# Minibinder variants against a Nitrospiraceae HTH merR-type domain-containing protein

Target sequence: MSDRLLMTNDAARLLERAGPTVRYYERIGRLPAQRTADGTRLFKEEDVMKLKKELDGSKGLEAVIGV

Starting binder: PLLRIRILKKFLRKGPVSKKQRALAEAVIAQLEAEAAASENPEAEEAEERSMSLDSLMNMMARSVEGVGYRQGYTEDEIDDLLAPIFHFMRELA

Structure prediction before any mutation:
Amino acid sequence: MSDRLLMTNDAARLLERAGPTVRYYERIGRLPAQRTADGTRLFKEEDVMKLKKELDGSKGLEAVIGV
Amino acid sequence: PLLRIRILKKFLRKGPVSKKQRALAEAVIAQLEAEAAASENPEAEEAEERSMSLDSLMNMMARSVEGVGYRQGYTEDEIDDLLAPIFHFMRELA
Repeated sequence: MSDRLLMTNDAARLLERAGPTVRYYERIGRLPAQRTADGTRLFKEEDVMKLKKELDGSKGLEAVIGV
Repeated sequence: PLLRIRILKKFLRKGPVSKKQRALAEAVIAQLEAEAAASENPEAEEAEERSMSLDSLMNMMARSVEGVGYRQGYTEDEIDDLLAPIFHFMRELA
């Protein structure tokens, strides 16, 4: 199993999501990250691919926004 | 892009937001209003937004805010500082 570490933009590319969305997933605990000494997020490729499967499998939920 | 406009306007009415958050959100609204005005069928596009998953709509909002934010010189942190409460607001509406 690969232990490759990805930066935010690489994770975003794999997830087909915007960078801020990836940072939000980390903020709320959906996607764990390590931090470098200067604060840069690093994501395990394995964790990114796991989240991608979750996102691909949940696309049947519709937004119900009362505005 | 009408749904994202409605969400942003409702978010701003709930306040409080900082001056920077308000300025960026208003710039995003202006961009989305220009896109809607250029659209051949904005009501059909709104219906598509309403049919999306919450996660997909949140990501579309993130792309809008990010695009406008970087064009107008906002930092990554300033973009995230606006998006986090917007995402929280959207999750509460859902």

All structures and changes in binding described here are computed predictions, not measurements.

1. Mutating binder Asp55 to Glu and Phe87 to Leu is predicted to weaken binding. Asp55, in helix 4, forms salt bridges with target Arg17 and Arg30 and a hydrogen bond to target Tyr25. The longer Glu adds contact with target Leu55 but loses the Arg17 bridge, a possible cost. In helix 5, Leu87 lies against target Tyr24 as Phe did. The starting design remains the running best.

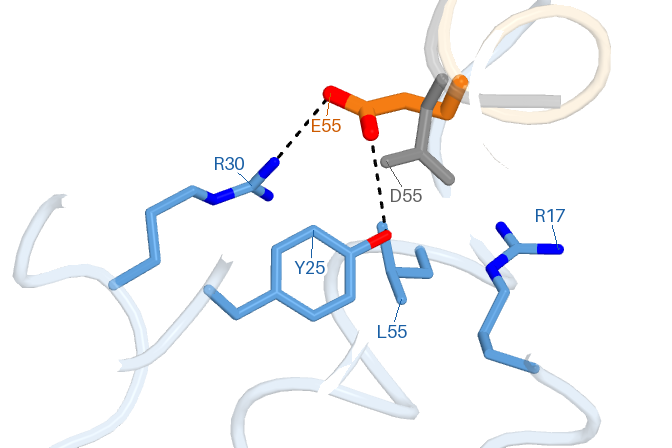
Asp55 to Glu, with the old side chain in gray, the new one in orange, and target Arg17, Tyr25, Arg30 and Leu55 in blue. The close-ups each come from a single predicted structure, whose polar contacts are dashed; some don't hold up in repeat predictions, and the text doesn't count them.

2. With Pro16 to Lys and Asp81 to Asn, the binder is predicted to bind more tightly. Neither position 16, in a loop, nor position 81, in helix 5, touches the target consistently before or after, so contacts do not explain the gain. This variant becomes the running best.

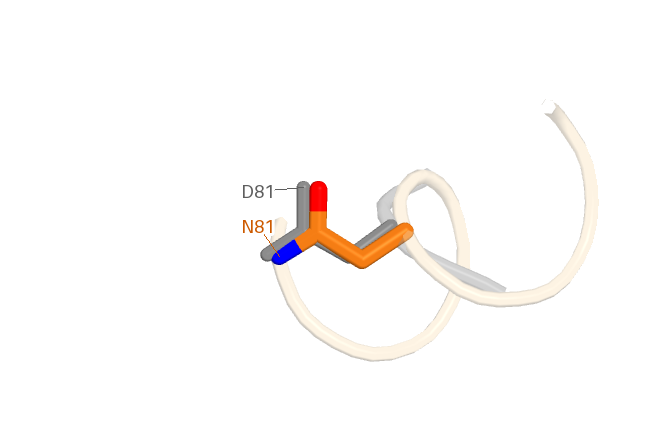
Asp81 to Asn, with no target residue near enough to be drawn.

3. The variant carrying Arg50 to Glu, Asn59 to Trp and Asp80 to Phe is much less likely to bind, by the model, and has no reliable placement on the target. In the running best, Arg50 of helix 3 hydrogen bonds to the backbone of target Ile65 and Val67. Asn59 of helix 4 hydrogen bonds to target Thr21 and the Ala18 backbone, and Asp80 of helix 5 pairs with target Arg23. Reversing a charge or inserting a large ring could disrupt any of these polar sites.

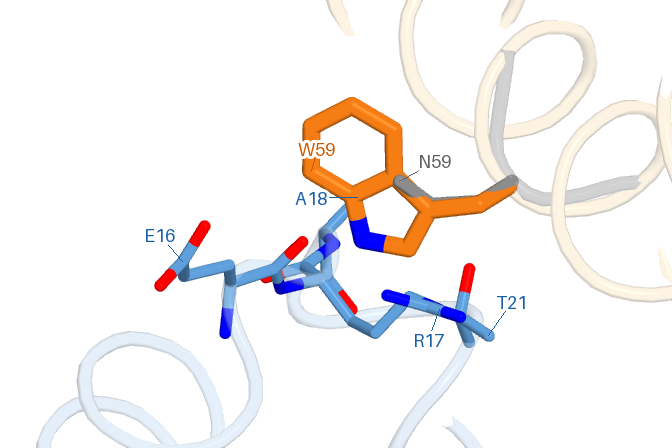
Asn59 to Trp, laid onto the earlier design's pose, with target Glu16, Arg17, Ala18 and Thr21.

4. Leu54 to Lys with Glu66 to Ala, both in helix 4, is predicted to be deleterious. Position 54 still only grazes target Glu62, and Ala66 meets target Pro20 as Glu did. However, the binder shifts and Arg50 loses its hydrogen bond to the target Val67 backbone, which may account for the decline.

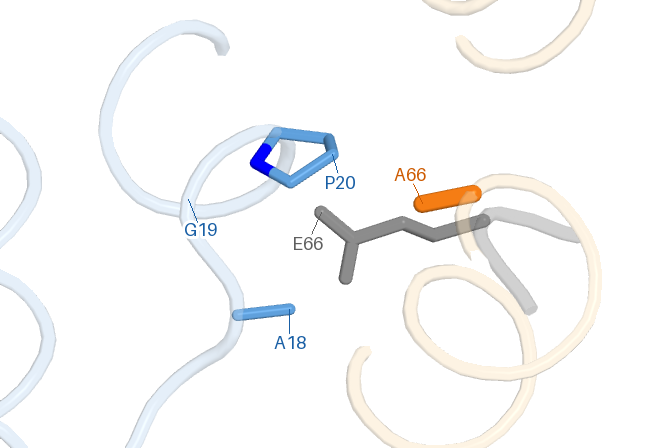
Glu66 to Ala, with target Ala18, Gly19 and Pro20.

5. Changing Arg6 to Tyr and Met52 to Tyr gives a binder predicted to bind more weakly. Arg6, in helix 1, rests against target Val67, a contact that Tyr does not sustain. The loop residue Met52 brushes target Leu61, Glu62 and Ala63, whereas Tyr brushes only Glu62. Flexible side chains may follow this target loop better than rigid rings.

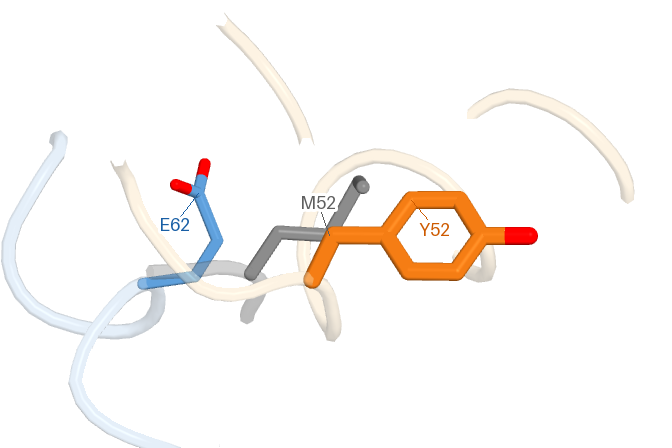
Met52 to Tyr, with target Glu62.

6. Met52 to Trp together with Asn59 to Tyr is predicted to be strongly deleterious, and the model finds no dependable complex. Like Trp earlier, Tyr may be too large for the site where Asn59 meets target Arg17, Ala18 and Thr21. The bulk added at position 52 could also contribute.

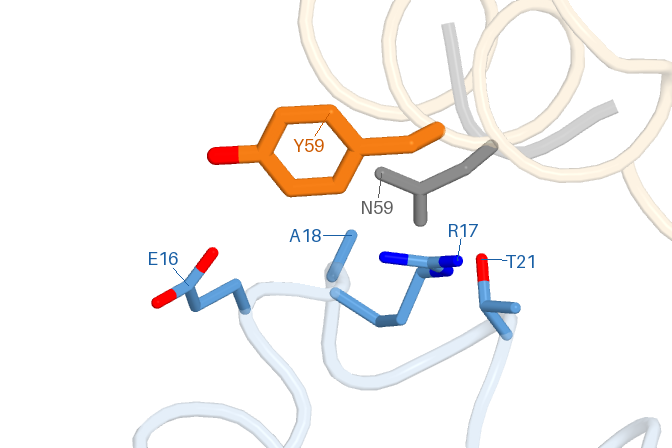
Asn59 to Tyr, with target Glu16, Arg17, Ala18 and Thr21.

7. Pairing Met52 to Trp with Asp80 to Glu makes binding far less likely, by the model, again without a settled pose. Glu retains the charge that Asp80 offers target Arg23, although its extra length may not fit. Trp52 is shared with variant 6 and is a plausible cause, but neither variant isolates it.

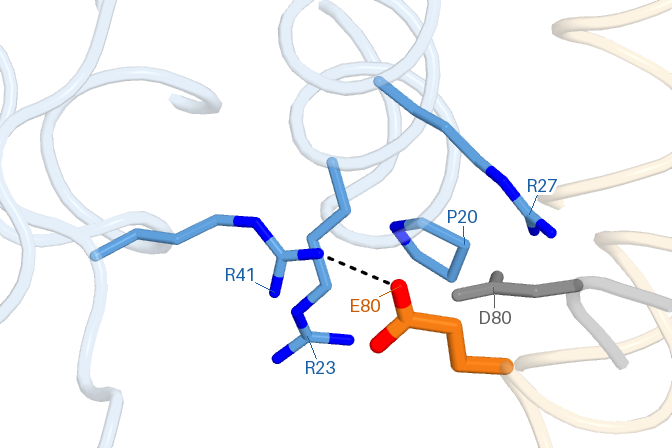
Asp80 to Glu, with target Pro20, Arg23, Arg27 and Arg41.

8. Lys10 to Ala and Asn59 to Asp are together predicted to be beneficial. Asp59 keeps the hydrogen bonds to target Thr21 and the Ala18 backbone, and now lies against Thr21 as well as Arg17. It is about the size of Asn, and its negative charge probably suits the neighboring arginine. In helix 1, Ala10 retains little of the lysine's contact with target Val67. Elsewhere, binder Leu54 reaches target Ala63, binder Ala84 reaches target Arg27, and Asp55 trades its Arg17 salt bridge for a backbone hydrogen bond. Both mutations enter the running best.

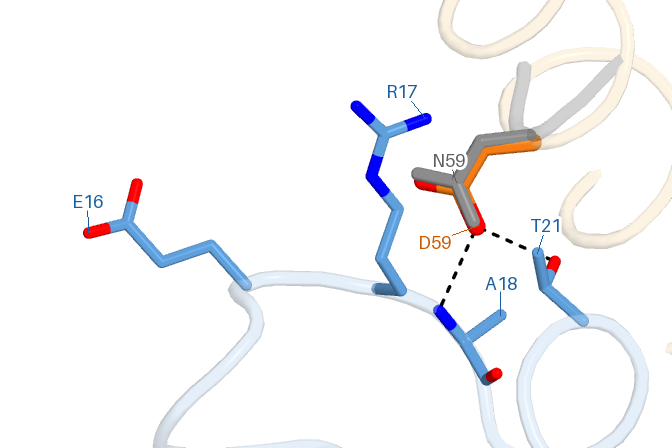
Asn59 to Asp, with target Glu16, Arg17, Ala18 and Thr21.

9. The variant with Phe87 to Val and Ala94 to Leu is predicted to bind much more weakly. Val87 still meets target Tyr24, but Leu94, at the binder's C-terminus, loses the alanine's faint contact with target Val64 and Ile65. Binder Arg6 also parts from target Val67, and binder Ile7 and Arg50 from target Ile65. This loosened hold on the target's tail probably outweighs a new contact between binder Ile79 and target Pro20.

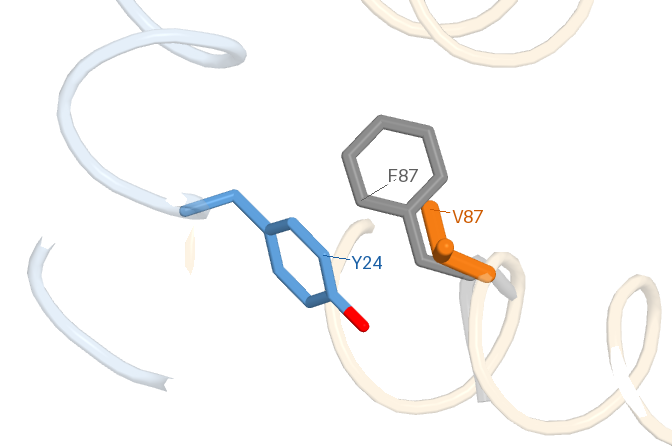
Phe87 to Val, with target Tyr24.

10. Combining Asp59 to Asn, Glu76 to Lys and Ala94 to Leu brings a large predicted loss of binding, with the pose left undetermined. Asn59 was compatible with earlier complexes, so suspicion falls on the other mutations. Lys76 puts a positive charge where Glu76, in helix 5, forms a salt bridge with target Arg23, and Leu94 recurs from variant 9.

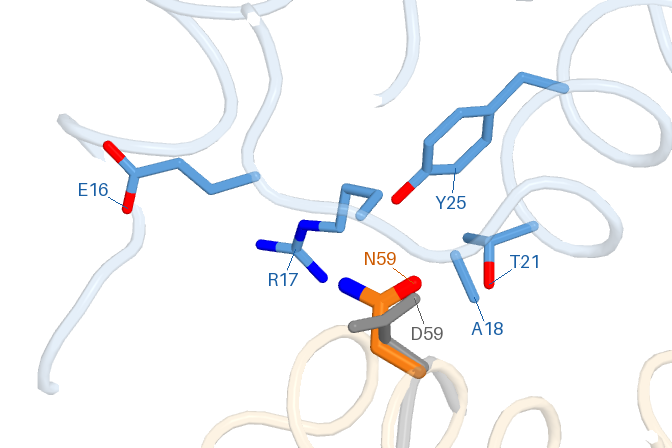
Asp59 to Asn, laid onto the earlier design's pose, with target Glu16, Arg17, Ala18, Thr21 and Tyr25.

11. With Asp55 to Lys and Leu83 to Phe, the binder is far less likely to bind, by the model, which cannot place it reliably. Lys would replace the salt bridge to target Arg30 with like charges near both Arg30 and Arg17. Phe may also crowd target Pro20, against which Leu83 of helix 5 rests.

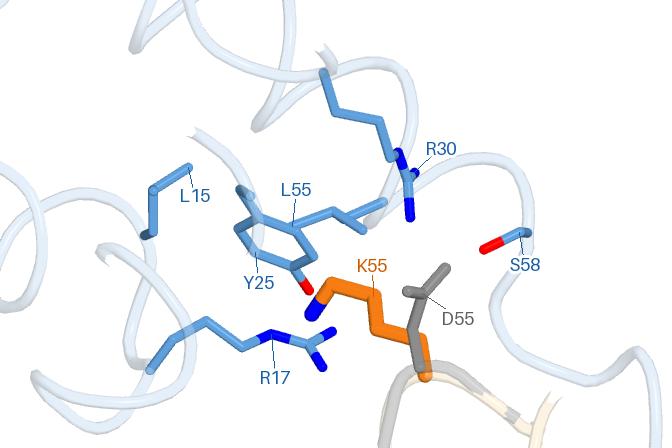
Asp55 to Lys, laid onto the earlier design's pose, with target residues including Arg17, Tyr25, Arg30 and Leu55.

12. Leu57 to Val plus Asp59 to Leu is predicted to be highly deleterious, and no trustworthy complex emerges. Leu59 is modest in size but cannot make side-chain hydrogen bonds to target Ala18 and Thr21, suggesting that polarity also matters here. Shortening Leu57, in helix 4, may additionally withdraw its hydrophobic contact with target Ile65.

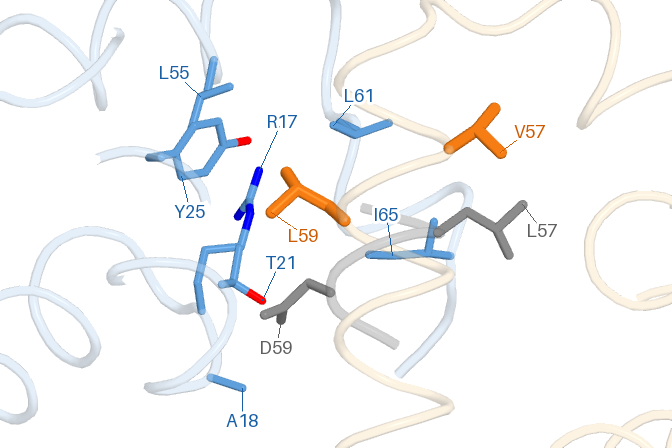
Asp59 to Leu and Leu57 to Val, with target residues including Arg17, Ala18, Thr21 and Ile65.

13. Predicted binding is much weaker for Met52 to Phe, Arg91 to His and Leu93 to His. In the running best, Met52 shares a backbone-to-backbone hydrogen bond with target Ala63. In helix 5, Arg91 hydrogen bonds to target Tyr24 and Leu93 covers target Ile65 and Val67. Phe52 and His93 keep no consistent contact, and His91 only skims Tyr24. As in variant 9, binder Arg6 loses Val67 while Ile7 and Arg50 lose Ile65, suggesting that the hydrophobic tail is held by several binder residues acting together.

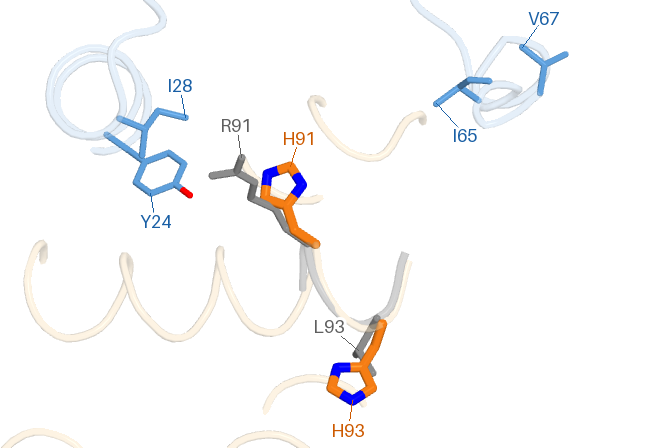
Leu93 to His and Arg91 to His, with target Tyr24, Ile28, Ile65 and Val67.

14. Ser56 to Asp, Phe87 to Leu and His88 to Asp yield a variant predicted to bind more tightly. In helix 4, Ser56 hardly reaches target Arg17, whereas Asp56 forms a salt bridge with it. In helix 5, Asp88 turns the histidine's marginal contact with target Tyr24 into hydrogen bonding, and Leu87 stays against that ring. Binder Arg91 now lies along Tyr24 too, and Asn81 hydrogen bonds to target Arg27, although binder Arg63 loses a hydrogen bond to the target Glu16 backbone. The new polar contacts plausibly drive the gain, and the tolerance of Leu87 hints that Glu55 was the liability in variant 1. All three mutations pass into the running best.

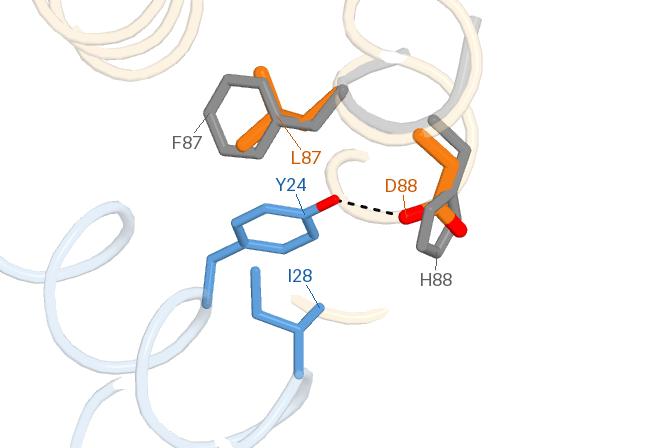
His88 to Asp and Phe87 to Leu, with target Tyr24 and Ile28.

15. The set Leu54 to Ile, Asp56 to Ser and Glu66 to Arg is much less likely to bind, by the model, and its position on the target is unresolved. Ser56 gives up the Arg17 salt bridge, though earlier designs docked without it. Ile54 reshapes the contact with target Ala63, and Arg66 brings positive charge beside target Pro20, on the helix bearing Arg23. Either could compound the loss.

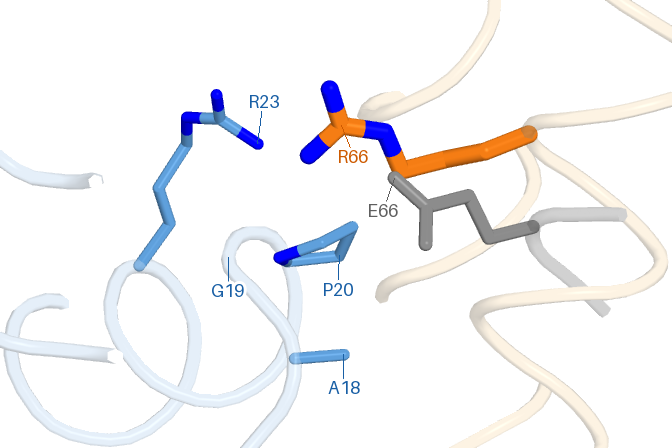
Glu66 to Arg, with target Ala18, Gly19, Pro20 and Arg23.

16. Asp55 to Glu with Asp80 to Arg is predicted to be severely deleterious, leaving no credible pose. Arg80 would face target Arg23 with a like charge in place of a salt bridge. Glu55 allowed a complex in variant 1, albeit with weaker predicted binding, so the charge reversal is the likelier main cause.

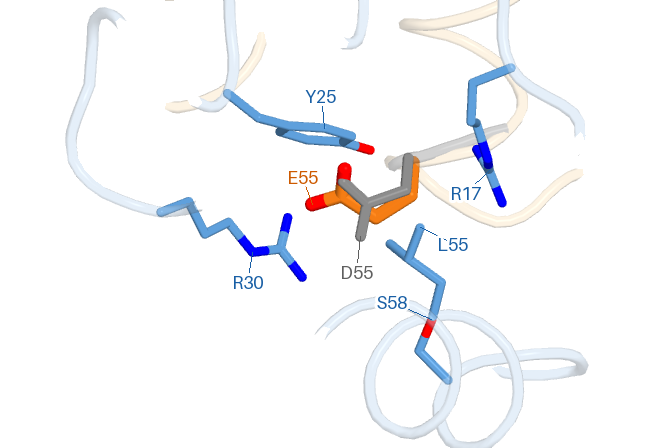
Asp55 to Glu, laid onto the earlier design's pose, with target Arg17, Tyr25, Arg30, Leu55 and Ser58.

17. After Arg63 to Val and Glu76 to Arg, the binder is predicted to bind far more weakly and cannot be docked with confidence. Val may be too short to reproduce the contact of Arg63, in helix 4, with target Ala18. Arg76, like Lys76 before it, removes an acidic partner of target Arg23 and probably repels it.

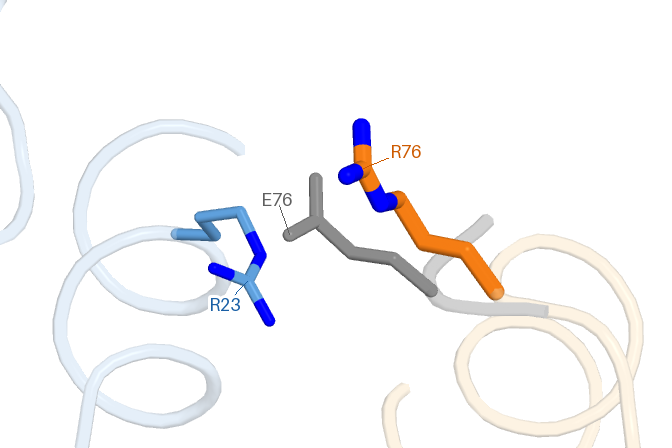
Glu76 to Arg, laid onto the earlier design's pose, with target Arg23.

18. Glu66 to Val and Ala84 to Ile lower the likelihood of binding, by the model. Val66 still meets target Pro20, and Ile84, in helix 5, still meets target Tyr24 and Arg27. Binder Arg91 gains contact with target Ile28, but Asp80 no longer lies snugly against Arg23 and Asn81 loses its hydrogen bond to Arg27. The bulkier Ile may hold this stretch of helix away from the target.

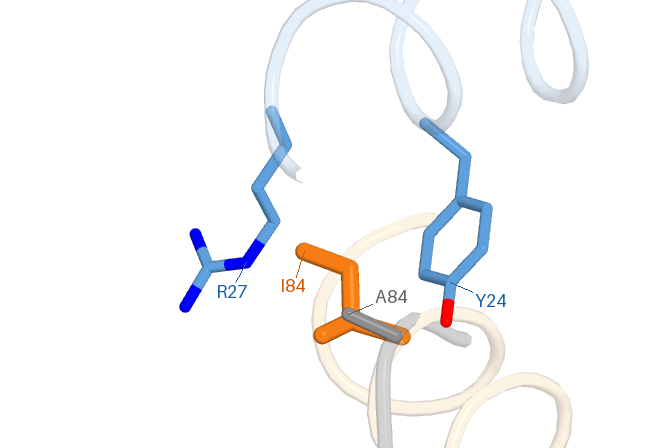
Ala84 to Ile, with target Tyr24 and Arg27.

Variant 14 is the best design overall, predicted to bind much more tightly than the start through a confidently modelled interface. It carries Lys10 to Ala, Pro16 to Lys, Ser56 to Asp, Asn59 to Asp, Asp81 to Asn, Phe87 to Leu and His88 to Asp.

Final binder: PLLRIRILKAFLRKGKVSKKQRALAEAVIAQLEAEAAASENPEAEEAEERSMSLDDLMDMMARSVEGVGYRQGYTEDEIDNLLAPILDFMRELA

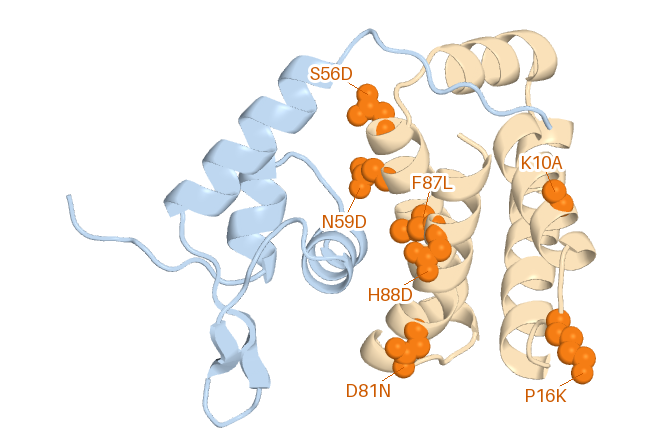
The final complex, with the target in pale blue, the binder in pale orange and side chains that differ from the start as orange spheres.

Although no mutation is tested alone, the predictions favor acidic side chains facing this target's arginines: binder Asp55 at Arg30, Asp56 at Arg17, and Glu76 and Asp80 at Arg23. Binder position 59 appears to need a short hydrogen-bonding residue for target Ala18 and Thr21, preferably Asp. Around target Tyr24 and Arg27, the model favors hydrophobic Met58 and Leu87, a small Ala84, and polar Asn81, Asp88 and Arg91. Binder Leu83 and Glu66 are best kept against target Pro20. The target's tail, from Ala63 to Val67, calls for nonpolar contact from binder Arg6, Ile7, Leu54, Leu57 and Leu93, with Arg50 and Met52 bonding to its backbone. The predictions argue against positive charge at binder positions 55, 66, 76 and 80, aromatic rings at 52 and 59, Leu at 59 or 94, and lengthening Asp55 or Asp80 to Glu.